Student: The target is a bacterial plasmid maintenance system killer protein: MILSFKDKETESFYHSGKSKVFPQEIQKRALLKLDALSYATNTKDLKAPPSNHLEKLSGNLQGFYNILINAKYRIIFKFDTNAYEVSILDYH

The starting binder is a nanobody, numbered sequentially along its chain: EVQLVESGGGVVQPGRSLRLSCAASGFDLSDANMHWVRQAPGKGLEWIGNIYTNGSTDYNPSLKSLVTISRDDSTNTLYLQMNSLRAEDTAIYYCAKANYYIDNNKLGSTLAYWGKGTLVTVSS

Predicted complex (target, then binder):
């Protein structure tokens, strides 16, 4: 399950399936990734598919994980049996 | 604490191969994207490539045919295989890891964790 979101844009997008903020071309893939995150029971589940490039973040974002939507967009989250503080971010 | 220690550098003749090692501690290599970077004398940093957590790699196009990045998760060691070495490959070689941050609602990173480097000198 996803227990919380880091921002309202990601939360609204997940519940409605649509966003005016995120590029249209990423929305279907982003929803698939959020669904996979909601079904995950541990972070090991998110190592597949390999295109997720699951990474445990360090530095200022210690405690977060990252999976790829594409080259420009990521999902960051914390995980403790369920996902929380979930956010879709543009990667620069 | 994240620590990275490179080794395996030295003086080698042109045309030879060399494998560099990077011993990692304070984190699991299987959890992090890792990079190799080099700096030739009097020049800027040159990115060699990275290895993703799933083991796939991306390389600097100018070096792609000459280098291979791999890792051994059981020893927490990152490797750089270099083949057909040339004088211009003389450099200090570093392994590096990113620090991540949020700026203006965007995810950013910078290579912030570096080893001391290992010197490779290609000379006849």
């Amino acid at each position: 399950m996803i227990l919380s979101f880091k921002d309202k844009e990601t939360e609204s997008f997940y519940h409605s399936g649509k966003s005016k903020v995120f590029p249209q071309e990423i929305q279907k893939r982003a929803l698939l990734k959020l669904d996979a995150l909601s079904y995950a029971t541990n972070t090991k589940d998110l190592k597949a598919p390999p295109s997720n490039h699951l990474e445990k973040l360090s530095g200022n974002l210690q405690g977060f994980y990252n999976i790829l939507i594409n080259a420009k967009y990521r999902i960051i989250f914390k995980f403790d049996t369920n996902a929380y503080e979930v956010s879709i971010l543009d990667y620069h | 604490e994240v620590q990275l220690v490179e080794s395996g550098g030295g003086v080698v003749q042109p045309g030879r191969s060399l494998r560099l090692s990077c011993a990692a501690s304070g984190f699991d290599l299987s959890d992090a994207n890792m990079h190799w970077v080099r700096q030739a004398p009097g020049k800027g940093l040159e990115w060699i490539g990275n290895i993703y957590t799933n083991g796939s790699t991306d390389y600097n196009p100018s070096l792609k045919s000459l280098v291979t990045i791999s890792r051994d998760d059981s020893t927490n060691t990152l490797y750089l295989q270099m083949n057909s070495l040339r004088a211009e490959d003389t450099a200090i070689y570093y392994c590096a890891k990113a620090n991540y941050y949020i700026d203006n609602n965007k995810l950013g990173s910078t290579l912030a964790y570096w080893g001391k480097g290992t010197l490779v000198t290609v000379s006849s």

How does it sit?

Tutor: All structures and binding changes here are computed predictions, not measurements. The binder's CDR1 loop meets target Glu55 and Lys56, while CDR2 reaches target Pro50, His53 and Leu54. In CDR3, Tyr100, Ile102 and Leu107 cover a largely hydrophobic patch including target Leu57, Leu61 and Leu89, and binder Lys106 forms a salt bridge with target Asp90.

Student: In the first round, would T53Q bind better or worse than the start?

Tutor: Worse, by prediction, so the start remains our reference, the best design so far. Binder Thr53 hydrogen-bonds to the target's Leu54 backbone and rests against Leu54 and Glu55. Glutamine keeps only the Glu55 contact, and neighboring contacts shift. It may be too long to bond with backbone so close by.

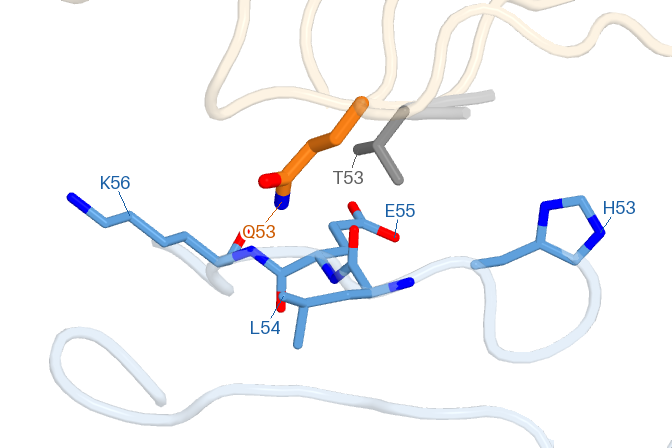
T53Q, with the old side chain gray, the new one orange, and target Leu54, Glu55 and their neighbors blue. Here and below, any dashes link polar atoms that lie close in one sampled model; a bond that most other predictions lack is treated as absent in the text.

Student: How do you rate N99A?

Tutor: Most likely beneficial, and it becomes the reference. In CDR3, Asn99 hydrogen-bonds to the target's Asn60 backbone, whereas alanine only grazes target Ser58 and Gly59. Other hydrogen bonds disappear too, so the contacts don't explain the gain.

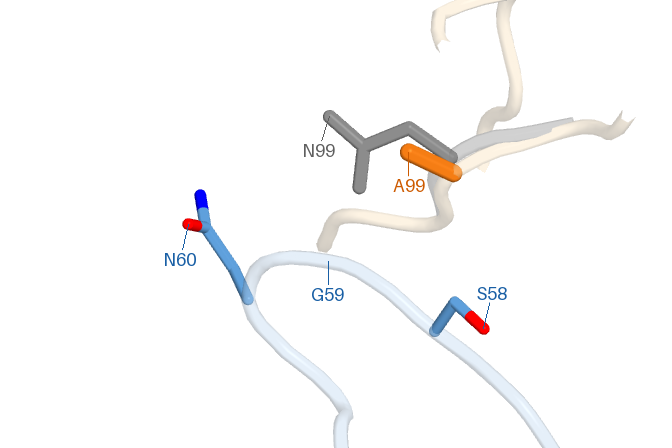
N99A beside target Ser58, Gly59 and Asn60.

Student: Does T53F compromise recognition of the target?

Tutor: Yes, predicted recognition suffers badly. The variant cannot be placed reliably, so its contacts are unknown. Phenylalanine lacks threonine's hydroxyl for the target's Leu54 backbone, and its ring may be too bulky.

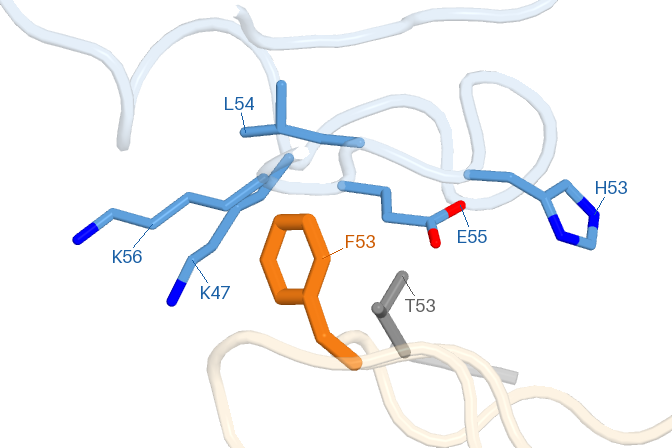
T53F near target His53, Leu54 and Glu55.

Student: Would Y100H/L107V bind better or worse?

Tutor: It is predicted to bind worse than the reference. Binder His100 keeps a hydrogen bond to target Glu55 but loses tyrosine's packing against it. Binder Val107 retains leucine's contacts and adds target Leu61. Smaller side chains may fill this patch less well, though neither change can be blamed alone.

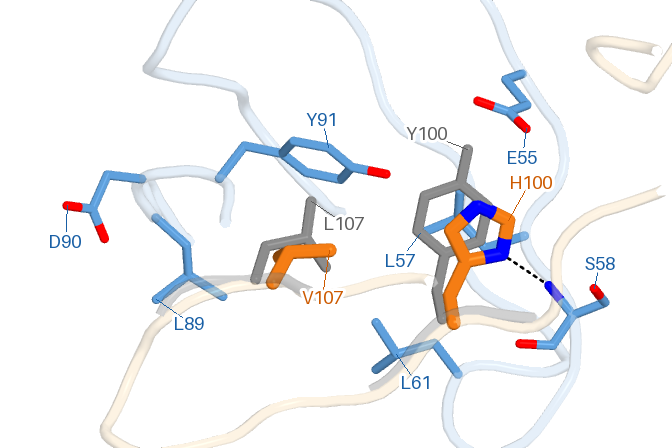
Y100H/L107V with target Glu55, Leu57, Leu61, Leu89 and Tyr91.

Student: What is your rating of N33Y/D103G?

Tutor: Probably harmful. In CDR1, Tyr33 trades asparagine's hydrogen bond to target Glu55 for one to the His53 backbone, and lies against both. In CDR3, Gly103 loses aspartate's faint contact with target His92. The trade may be poor, or glycine may loosen the loop.

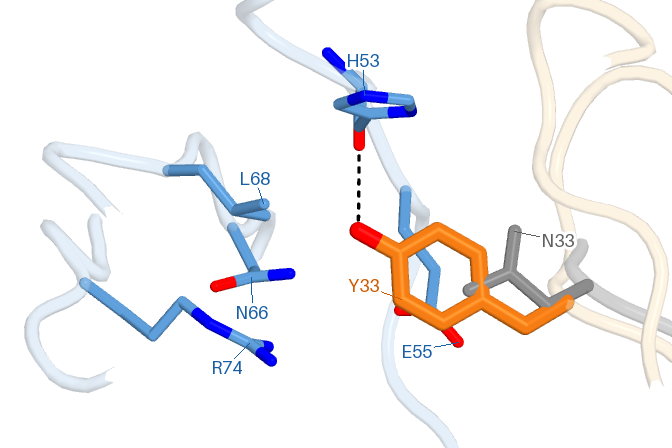
N33Y near target His53 and Glu55.

Student: Does N33K/N54E compromise recognition?

Tutor: No, modelled recognition improves, and both changes join the reference. Binder Lys33 loses the hydrogen bond to target Glu55 and only brushes it, though their charges are complementary. Binder Glu54 replaces asparagine's bond to the target's Pro50 backbone with one to His53, and packs against both. That closer fit may help, but the credit belongs to the pair.

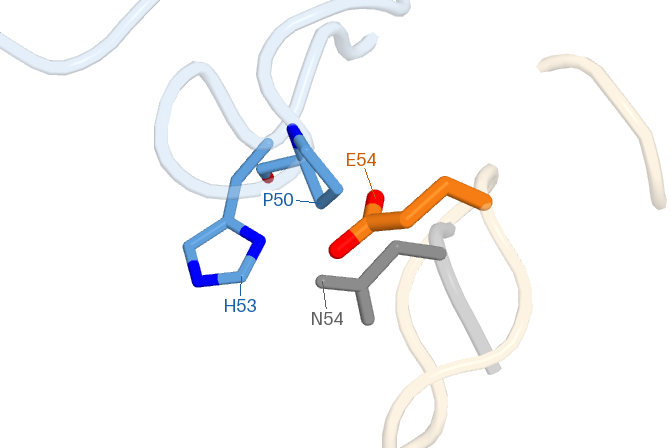
N54E with target Pro50 and His53.

Student: Is Y52F better or worse?

Tutor: Neither; predicted binding is about the same, and binder Tyr52 stays. Either ring leans on target His53, suggesting that the hydroxyl adds little.

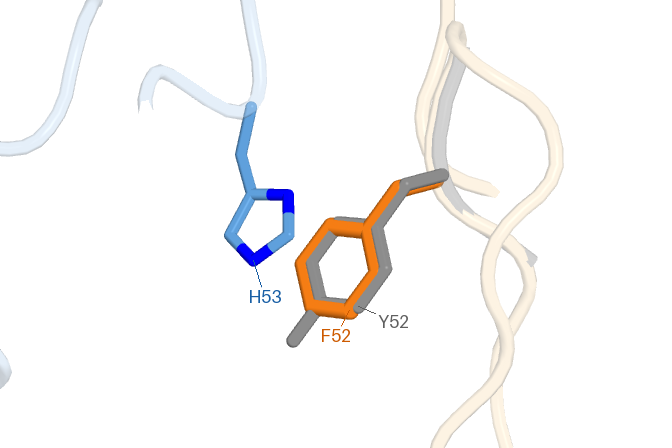
Y52F beside target His53.

Student: How does Y100E rate?

Tutor: Harmful, most likely. Binder Glu100 still touches target Leu57 and Leu61, but puts a negative charge beside target Glu55, where tyrosine offers a hydrogen bond. Repulsion and loss of the aromatic surface plausibly both contribute.

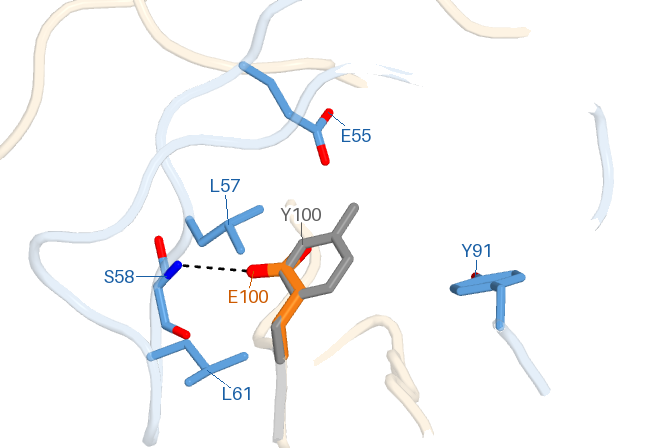
Y100E with target Glu55, Leu57 and Leu61.

Student: Does S30G/D31G impair recognition?

Tutor: No, it is predicted to be essentially unaffected, and the reference stands. Binder Ser30 has only a glancing contact with target Lys47 to lose. Binder Asp31 bonds to target Lys56 backbone to backbone, which glycine also does.

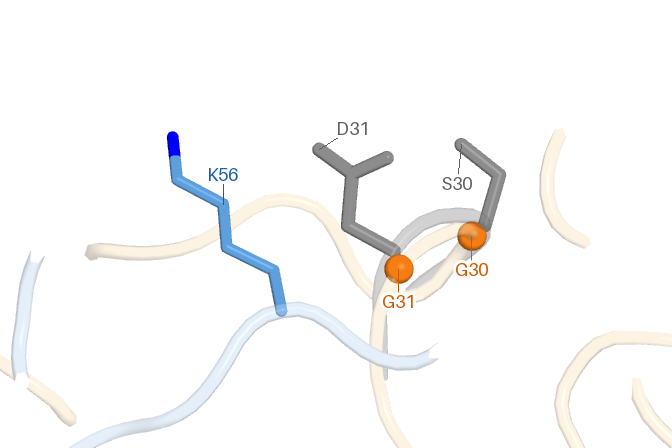
S30G/D31G near target Lys56.

Student: Would Y113A bind better or worse?

Tutor: Far worse, the prediction says. Tyr113, at the end of CDR3, rests on target Ser58, while alanine makes no lasting contact. That is a large penalty for a modest contact, so the ring may also support the binder's own loop.

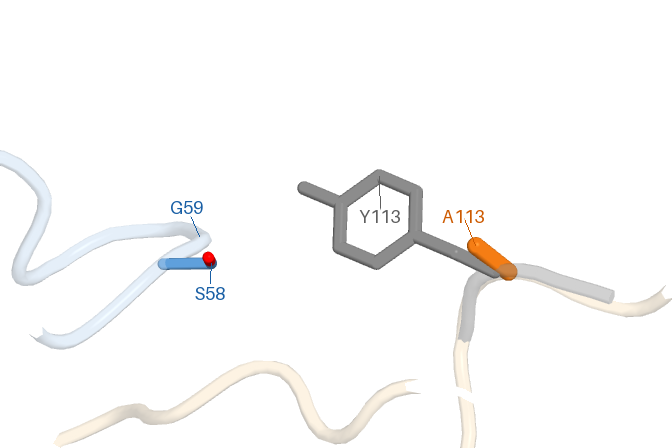
Y113A near target Ser58 and Gly59.

Student: How would you rate E54Y?

Tutor: Most likely very harmful. Binder Tyr54 still lies against target Pro50 and His53, but glutamate's hydrogen bond to His53 is gone. This site seems to prefer a well-placed polar partner to a large ring.

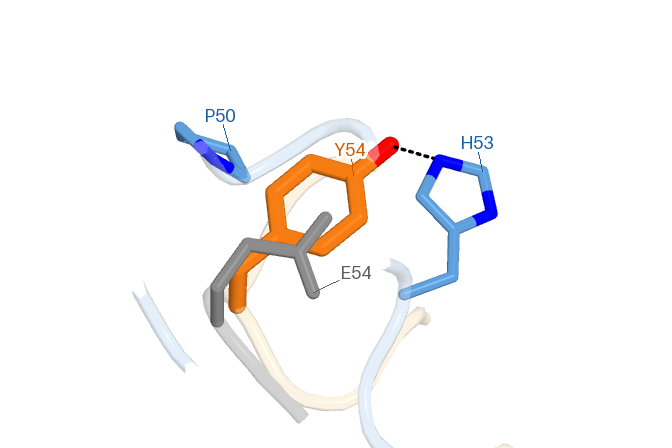
E54Y with target Pro50 and His53.

Student: Does L107I/Y113W compromise recognition?

Tutor: No, computed recognition is about level, and neither change is carried forward. Binder Ile107 keeps leucine's contacts with target Arg74, Leu89 and Tyr91 and adds Leu61, while binder Trp113 still covers target Ser58. Each preserves the character of the side chain it replaces.

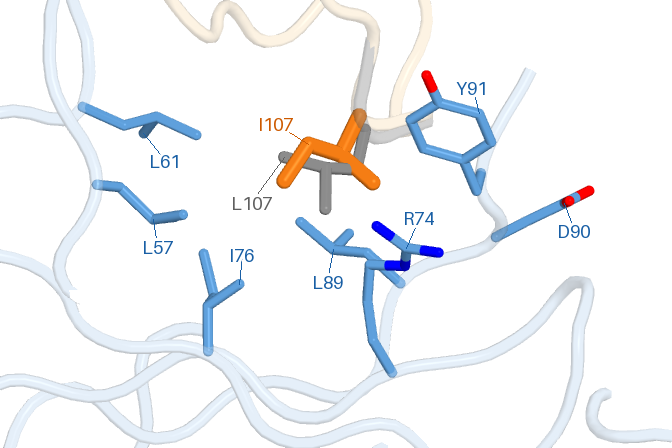
L107I among target Leu61, Arg74, Leu89 and Tyr91.

Student: Is Y100F better or worse than the reference?

Tutor: About the same in the model, so tyrosine stays. Binder Phe100 loses the hydrogen bond to target Glu55 but keeps the backbone bonds and the packing against Glu55, Leu57 and Leu61. The ring apparently matters more than its hydroxyl.

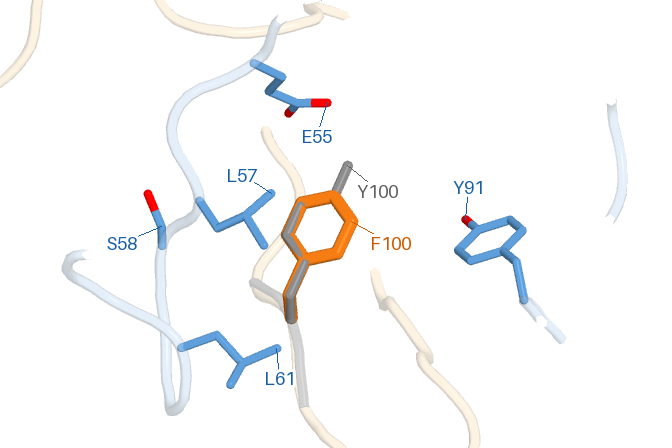
Y100F with target Glu55, Leu57 and Leu61.

Student: What is the rating for Y52T/T53V?

Tutor: Very harmful, most likely. Binder Thr52 hardly reaches target His53, which tyrosine covers. Binder Val53 matches threonine's shape and touches target Leu54 and Glu55, but has no hydroxyl for the Leu54 backbone. Either loss, or both, could be responsible.

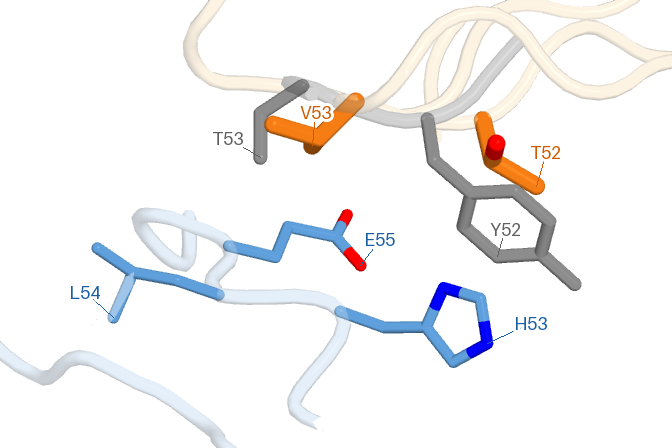
Y52T/T53V beside target His53, Leu54 and Glu55.

Student: Does N105E hurt recognition?

Tutor: No, the prediction hardly moves, and the reference is unchanged. In CDR3, Asn105 only skims target Leu89 and Asp90, and glutamate skims just Leu89. The position looks peripheral.

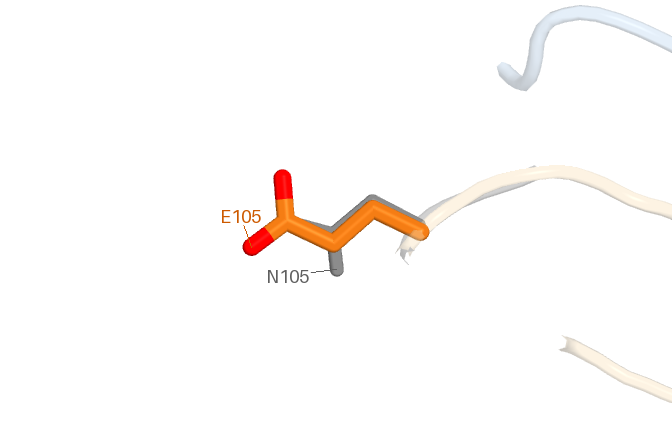
N105E, with no target residue close enough to draw.

Student: Would Y113K bind better or worse?

Tutor: Predicted binding is far worse. Like alanine, binder Lys113 fails to hold tyrosine's contact with target Ser58, although the backbone of binder Ala98 gains a bond to that serine. A long, flexible chain seems no substitute for a ring.

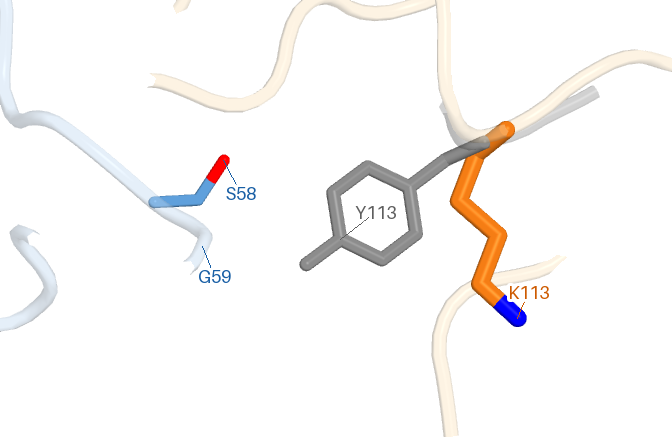
Y113K near target Ser58 and Gly59.

Student: How do you rate A32H?

Tutor: Likely beneficial, and it enters the reference. In CDR1, Ala32 has no stable target contact, whereas histidine packs against target Lys56 and hydrogen-bonds to its backbone. Binder Thr53 also shifts its packing from target Leu54 to Glu55. The gain plausibly comes from reaching a surface that alanine is too short to touch.

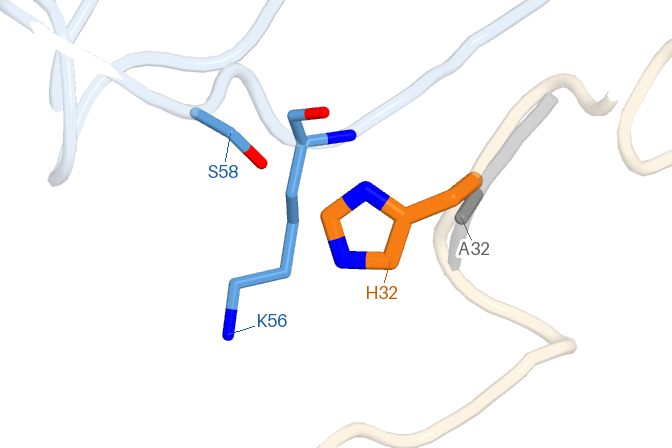
A32H with target Lys56 and Ser58.

Student: Does D31Y compromise recognition?

Tutor: No, it is expected to stay about the same, so binder Asp31 remains. Tyrosine keeps the contacts with target Lys56, hydrogen-bonds to target Thr43 and lies against Leu54 and Tyr65. Extra contacts need not improve a design.

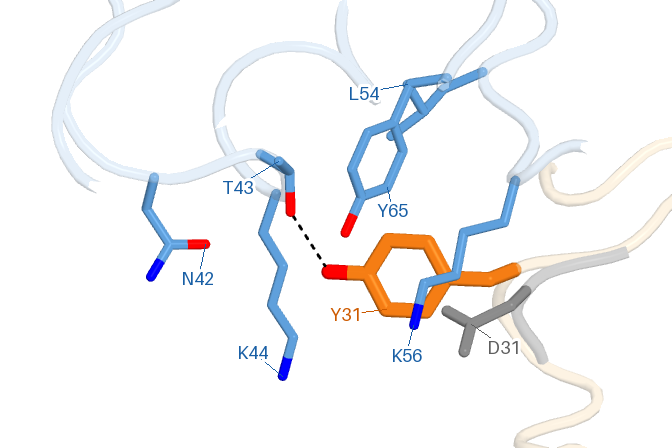
D31Y among target Thr43, Leu54, Lys56 and Tyr65.

Student: On this reference, would Y52F be better or worse?

Tutor: Again neither, by prediction, and tyrosine is retained. Both rings meet target His53, so the hydroxyl still looks dispensable with binder His32 present.

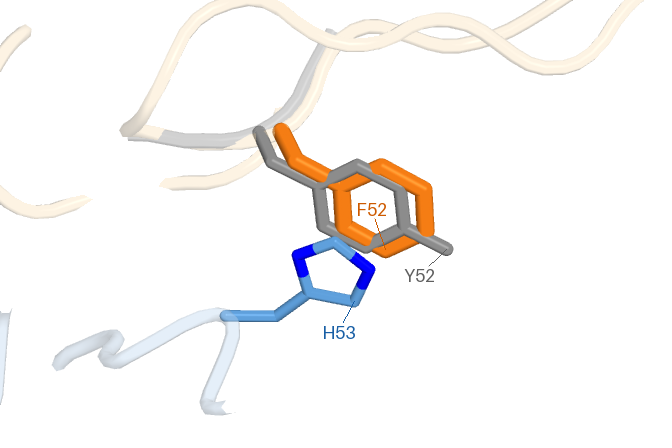
Y52F next to target His53.

Student: Which design ranks highest overall?

Tutor: The one carrying A32H/N33K/N54E/N99A. Its interface is modelled with confidence, and it is predicted to bind far better than the start.

Its sequence is: EVQLVESGGGVVQPGRSLRLSCAASGFDLSDHKMHWVRQAPGKGLEWIGNIYTEGSTDYNPSLKSLVTISRDDSTNTLYLQMNSLRAEDTAIYYCAKAAYYIDNNKLGSTLAYWGKGTLVTVSS

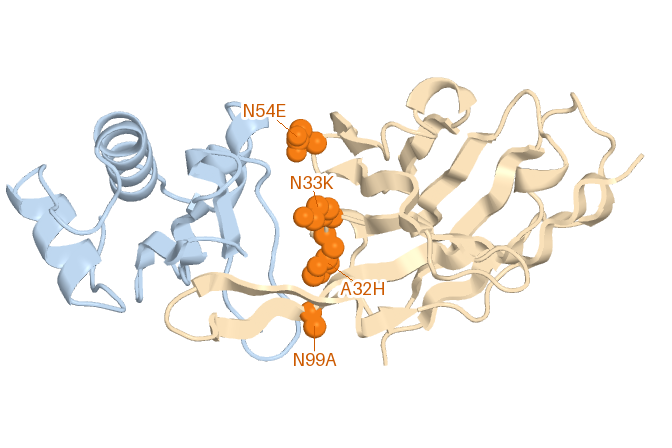
The whole final complex, with the target pale blue, the binder pale orange and the side chains of A32H/N33K/N54E/N99A as orange spheres.

Student: So what does this target want from a binder?

Tutor: The predictions favor a CDR3 that combines backbone hydrogen bonds with hydrophobic cover for target Leu57, Leu61 and Leu89. That means tyrosine or phenylalanine at binder position 100, alongside aliphatic Ile102 and Leu107, plus an aromatic ring at 113 over target Ser58.

In CDR2, they favor a ring at 52 and glutamate at 54 around target His53, with Thr53 bonding to the target's Leu54 backbone. They also favor binder His32 against target Lys56, and alanine at binder position 99. Binder Lys33 is supported only in company with Glu54.

Binder positions 30, 31 and 105 appear tolerant of the changes tried. The predictions argue against larger side chains at 53, tyrosine at 54, a negative charge at 100 beside target Glu55, and removing the binder's ring at 113.